# Nanobody swaps against a MaoC family dehydratase, one mutant at a time

The target is a MaoC family dehydratase from Pseudorhodobacter sp.; the binder is a nanobody, and both chains are numbered straight through from their first residue.

Target sequence: MTRLLPPGLHLYDALQPGDYFDTNTAQITAAMIRTFADLTGDRFDIHISDEGAQAHGFPAQVAHGLLVLSVIEGLKASAPVQLNSFASLGWTWQFMRPVLAGDTVQCRIALLNKRRAGPMSGLLTLQVTARNQHGHTVQQGETRLMVHGAVAGALMPATAFNV

Starting nanobody: QVQLVESGGGLVQPGGSLRLSCAASGFKIKDYQLYWVRQAPGKGPEWLSHMSQLLGDAKYTDSVKGRFTISRDNAKNTLYLQMNSLKPDDTAVYYCVAARGGRTVKLYWGQGTQVTVSS

Everything below, the structures as well as the gains and losses in binding, came out of a computer model, and none of it was measured at the bench.

## S52V and G101I

The first mutant carried two swaps. In the starting binder, S52 in CDR2 hydrogen-bonded to the target's D22 and Q106, while G101 in CDR3 used its backbone to hydrogen-bond to the target's N24. V52 would put a greasy side chain where a hydroxyl had been, and I101 would add a branched side chain where there had been none.

Swap in both and the binder was predicted to end up far weaker, so neither was kept. The model couldn't settle on a trustworthy placement for this complex, so there are no new contacts to read. Valine can't hydrogen-bond through its side chain and isoleucine adds bulk; either could have hurt, and this mutant can't say which did.

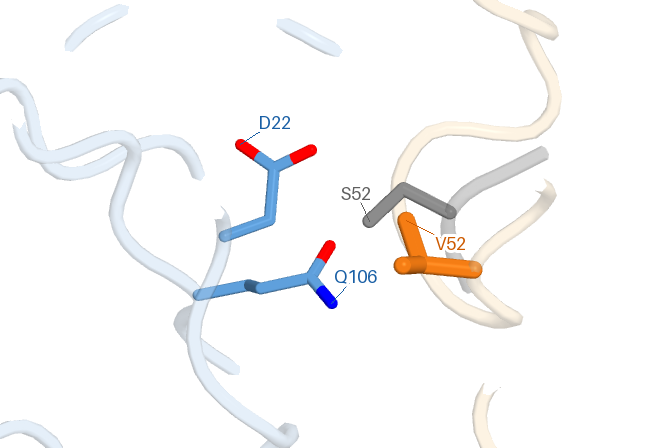
S52V in close-up, with the old side chain in gray, the new one in orange and the target's D22 and Q106 in blue. Only one of the repeated predictions is pictured each time, with dashes for its possible hydrogen bonds; the text counts only contacts that most of the models share.

## G101Y

This mutant changed G101 alone, again from the starting binder. The glycine's contact was the backbone hydrogen bond to the target's N24, and tyrosine would bring a large aromatic ring to that spot.

Here's my read on G101Y: probably a large loss in affinity, going by the prediction. The starting binder remained the best design so far. Once more the model gave no placement worth trusting, so the contacts can't explain the drop. My inference is that the ring was too big for a place where glycine had fitted.

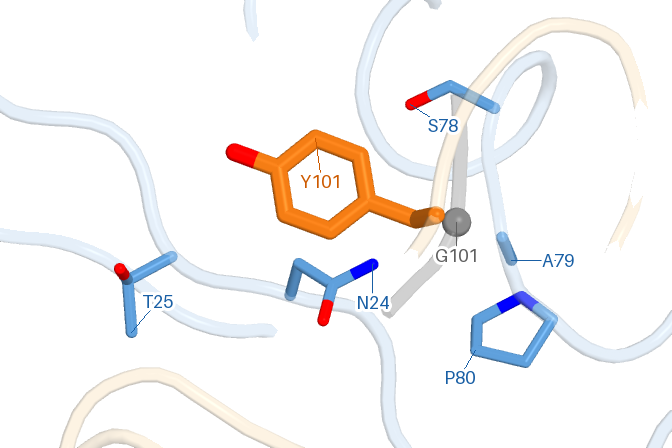
G101Y in close-up, with the target's N24, T25, S78, A79 and P80.

## G101L

Same position, same starting contact with the target's N24, but now a leucine: greasy like isoleucine, and without tyrosine's ring or hydroxyl.

It was through G101L that the binder was modified here, and its predicted affinity for the target fell a long way. The swap was dropped. The complex was again too uncertain to read contact by contact. Since the aromatic and the aliphatic side chain both failed, size looks a likelier culprit than any particular chemistry.

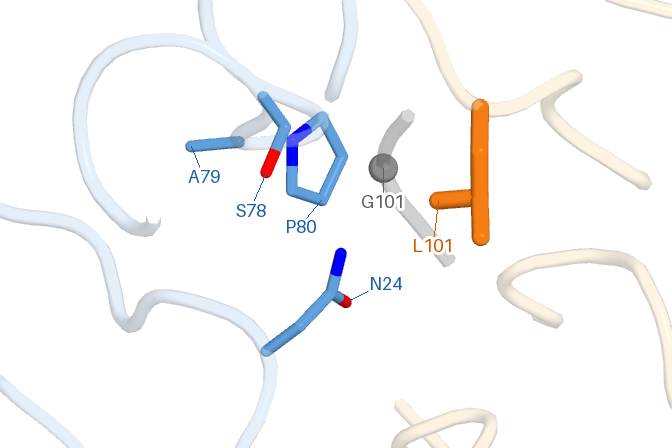
G101L in close-up, with the target's N24, S78, A79 and P80.

## Q33S

Q33 sits in CDR1. Its side chain hydrogen-bonded to the backbone of the target's D22 and T23 and also rested against D22. Serine is still polar, but much shorter.

Following Q33S, the complex with the target was predicted to be far less stable, and Q33 stayed. No reliable placement came out, so what S33 touched is unknown. A plausible reason is reach: serine's small hydroxyl may not have stretched to the backbone that glutamine's long amide had held.

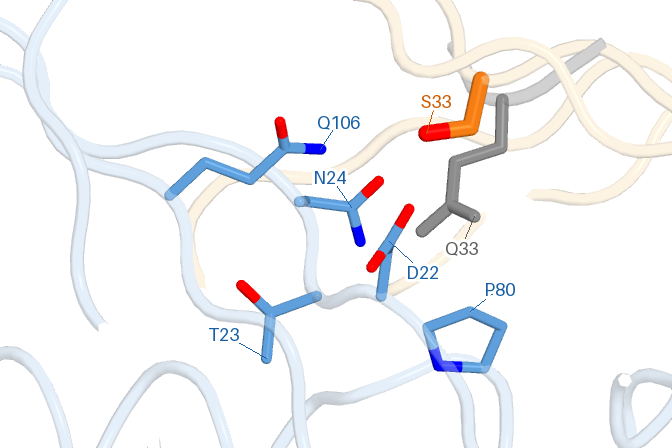
Q33S in close-up, with the target's D22, T23, N24, P80 and Q106.

## Q53N

Q53, in CDR2, lay against the target's T25 and Q106 and hydrogen-bonded to Q106. Asparagine carries the same amide on a side chain one carbon shorter.

The Q53N variant was predicted to engage the target more strongly than the best design so far, and it took over that title. N53 kept the hydrogen bond to the target's Q106 but gave up the packing. Nearby, the binder's L55 picked up contact with the target's Q133, while S52 lost its hydrogen bond to D22 and L54 its backbone hydrogen bond to Q106. That is a mixed ledger, and it doesn't really account for the gain; perhaps the shorter amide simply fitted better.

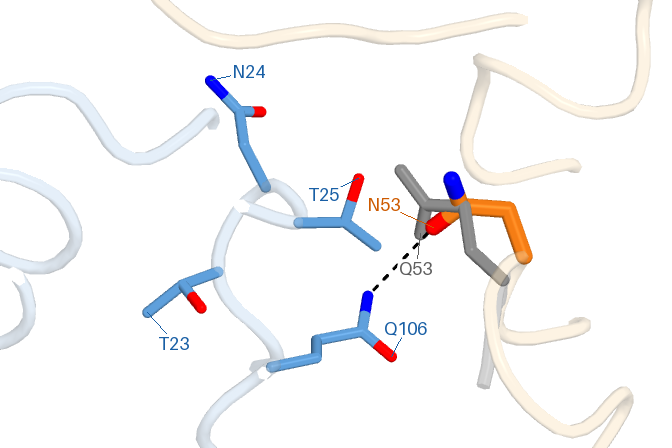
Q53N in close-up, with the target's T23, N24, T25 and Q106.

## L54A

Now working from the N53 binder, this mutant trimmed L54 in CDR2. That leucine had broad contact with the target, lying against T25, T104, V105, Q106 and Q133.

The binder was altered by L54A, and its grip on the target was thereby loosened, according to the model. L54 stayed. A54 touched only the target's T25. There were gains elsewhere, including a salt bridge from the binder's D57 to the target's R108, but they evidently didn't make up the difference. The likely reason is lost contact area, since alanine is much smaller than leucine.

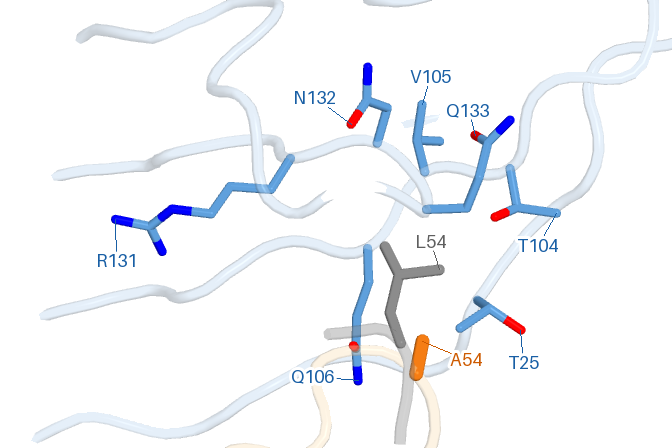
L54A in close-up, with the target's T25, T104, V105, Q106, R131, N132 and Q133.

## L55G

Next door, L55 packed against the target's R131, Q133 and G135. Glycine would remove the side chain altogether.

Swap in L55G and the binder was expected to end up weaker, so the leucine was retained. G55 made no lasting contact with the target, and the binder's D57 also lost its salt bridge to the target's R131. The missing greasy surface probably explains much of the loss, with the broken salt bridge perhaps adding to it.

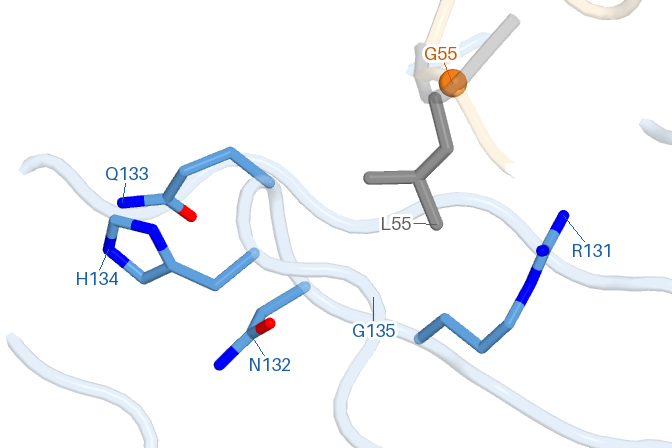
L55G in close-up, with the target's R131, N132, Q133, H134 and G135.

## S52A

In the N53 binder, S52 was only skimming the target's D22 and Q106, its earlier hydrogen bonds no longer in place. Alanine is about the same size without the hydroxyl.

Here's my read on S52A: probably a loss in affinity, as modelled, and S52 was kept. A52 skimmed the same two target residues just as lightly, and the binder's D57 even gained a salt bridge to the target's R108. The contacts therefore don't explain the result. Losing a polar group beside two polar target residues is a reasonable guess, no more.

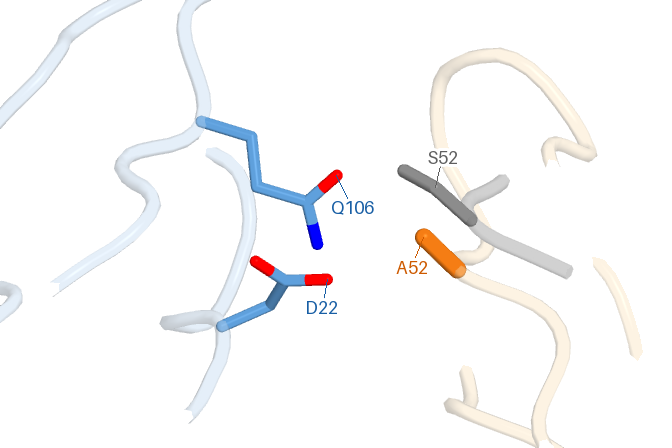
S52A in close-up, with the target's D22 and Q106.

## K28R and S52N

Two swaps went in together. K28, in CDR1, had no lasting contact with the target. S52 still had only its light touch on the target's D22 and Q106, and asparagine would offer a larger, amide-bearing side chain there.

It was through K28R and S52N that the binder was modified, and its predicted affinity for the target rose. Both were carried forward. N52 hydrogen-bonded to the target's D22 and Q106, and the binder's D57 formed a salt bridge to R108. On the other side of the ledger, Q33 lost its contacts with D22. R28 touched nothing steadily, so N52 looks the likelier source of the gain, though the two were never separated.

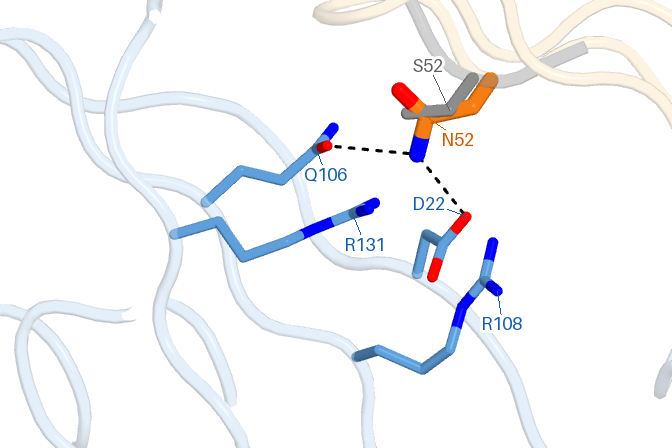
S52N in close-up, with the target's D22, Q106, R108 and R131.

## N52Q

This mutant kept the amide at position 52 but put it on a longer side chain. N52 had been hydrogen-bonding to the target's D22 and Q106.

Following N52Q, the complex was predicted to be far less stable, and N52 held its place. Q52 still lay against D22 and Q106 and hydrogen-bonded to Q106 and R131, but the hydrogen bond to D22 was gone, as was the salt bridge between the binder's D57 and the target's R108. The extra length may have disturbed a well-matched polar cluster.

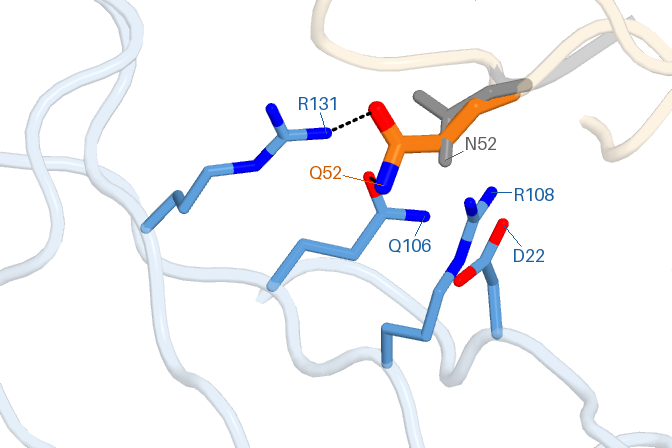
N52Q in close-up, with the target's D22, Q106, R108 and R131.

## N53Q

This one put the starting residue back at position 53, now with R28 and N52 present. N53 had its hydrogen bond to the target's Q106.

The N53Q variant was predicted to engage the target far less strongly than the best design so far, so N53 stayed. Q53 merely grazed the target's N24, T25 and Q106, with no hydrogen bond, and the binder's K59 lost its contact with V163. Glutamine's added length seems to suit this spot poorly.

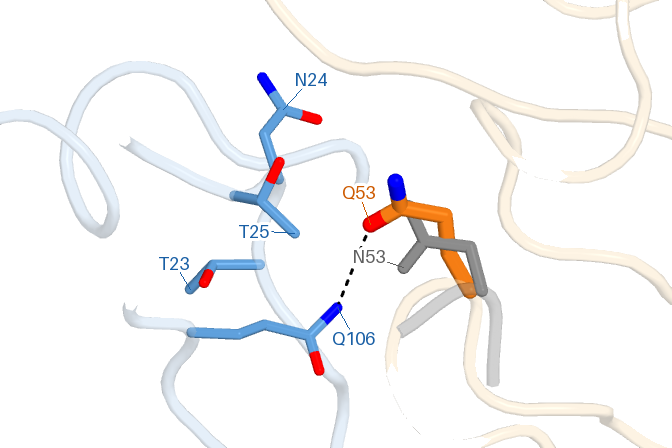
N53Q in close-up, with the target's T23, N24, T25 and Q106.

## G101P

Back to G101 and its backbone hydrogen bond to the target's N24. Proline is fairly compact, but its ring stiffens the backbone.

The binder was altered by G101P, and its grip on the target was thereby much loosened, in the model's view. Glycine remained. P101 only brushed N24, and the hydrogen bond was lost. The binder's Q33, H50 and L54 gained contacts, while W47, K59 and A99 lost some. Proline's rigidity, its added bulk, or both may be to blame.

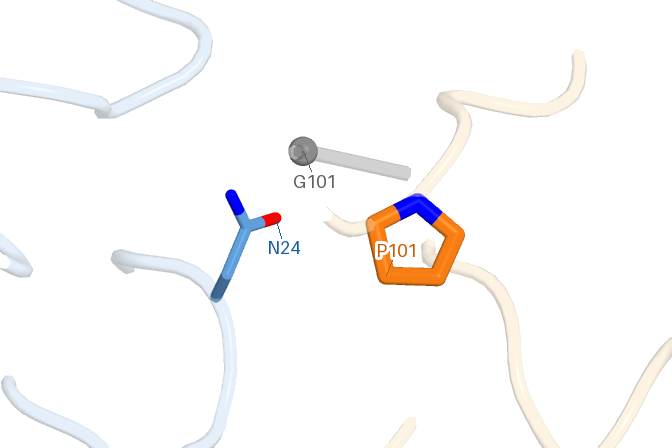
G101P in close-up, with the old binder laid onto the new pose and the target's N24 shown.

## H50I and D57Q

Two CDR2 swaps arrived together. H50 packed on the target's L4, and D57 held a salt bridge to the target's R108. Isoleucine is greasy and glutamine is uncharged.

Swap in both and the binder was predicted to end up much weaker, so neither was kept. I50 barely met L4, and Q57 had no steady contact with the target. The binder's D31 and Y32 gained contacts with T25 and N24, while Q33, W47 and K59 lost some. Losing the negative charge opposite an arginine is a likely contributor, but the pair can't be untangled.

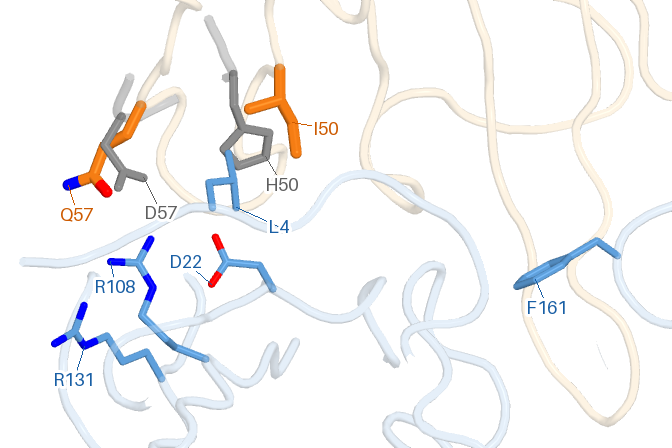
H50I and D57Q in close-up, with the target's L4, D22, R108, R131 and F161.

## V105L

V105, in CDR3, packed on the target's P80. Leucine is a slightly larger greasy side chain.

Here's my read on V105L: probably a gain in affinity, by the model's reckoning, and it became part of the best design so far. L105 reached both P7 and P80 on the target. The binder's H50 also gained a hydrogen bond to Y20 and contact with D22, while K59 lost V163. More greasy surface against two prolines is the simplest explanation.

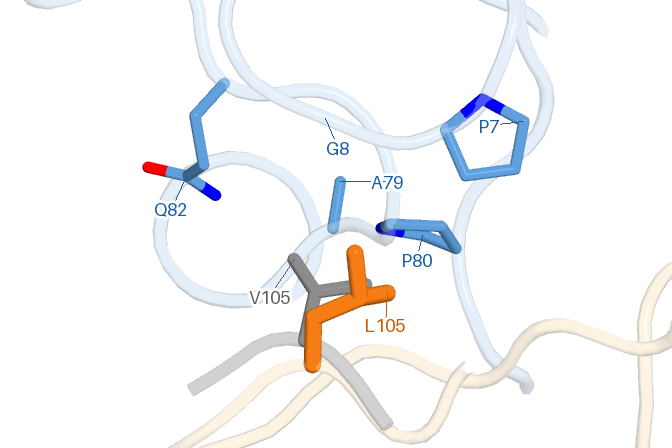
V105L in close-up, with the target's P7, G8, A79, P80 and Q82.

## K59Q and L105V

This mutant returned position 105 to valine and also changed K59, which lay against the target's Y20 but sat near R108, another positive charge. L105 had been packing on the target's P7 and P80.

It was through K59Q and L105V that the binder was modified, and its predicted affinity for the target fell. Neither was kept. Q59 still packed on Y20, V105 touched only P80, and the binder's H50 lost its contacts with Y20 and D22. The smaller valine fits the loss, but whether easing the charge clash at 59 helped or hurt stays hidden.

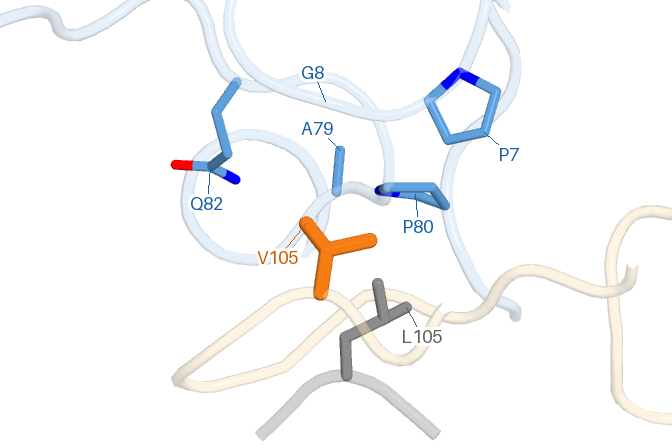
L105V in close-up, with the target's P7, G8, A79, P80 and Q82.

## Where the binder ended up

The overall best was the V105L mutant, which carries K28R, S52N, Q53N and V105L relative to the start. It was predicted to bind far more strongly than the starting nanobody, with a confidently modelled interface.

Final nanobody: QVQLVESGGGLVQPGGSLRLSCAASGFRIKDYQLYWVRQAPGKGPEWLSHMNNLLGDAKYTDSVKGRFTISRDNAKNTLYLQMNSLKPDDTAVYYCVAARGGRTLKLYWGQGTQVTVSS

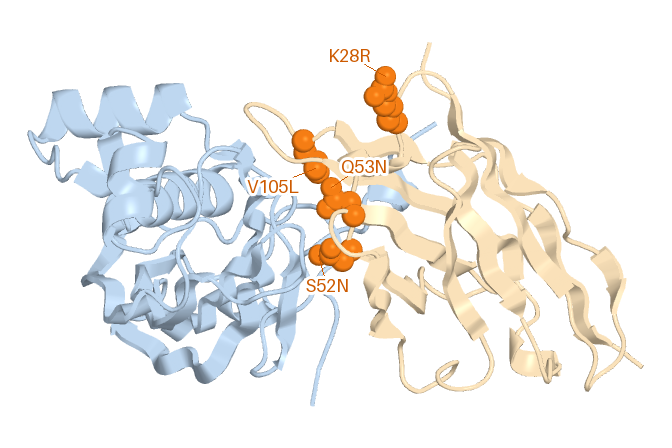
The whole final complex, with the target in pale blue, the binder in pale orange and the side chains that differ from the start as orange spheres.

## What this target wants from a binder

The predictions favor a short amide at both 52 and 53 in CDR2. N52 faces the target's D22 and Q106, and N53 faces Q106. Glutamine did much worse at each, so avoid the extra length. Alanine at 52 also lost ground to serine, while the step from serine to asparagine was only seen alongside K28R.

Beside them, keep leucines at 54 and 55. They cover the target's T25, Q106, R131, Q133 and G135, and cutting either one back cost predicted affinity.

In CDR3, leave 101 as glycine, next to the target's N24. Tyrosine, leucine and proline each brought a large predicted loss alone, as did isoleucine in a pair. At 105, a leucine against the target's P7 and P80 is favored over valine.

In CDR1, Q33 wants its long amide for the backbone of the target's T23; serine was much worse.

Be cautious with H50 and D57. Changing both was costly, and D57 sits well as an acid facing the target's R108 and R131, but neither was tested alone. K59, close to R108, remains an open question.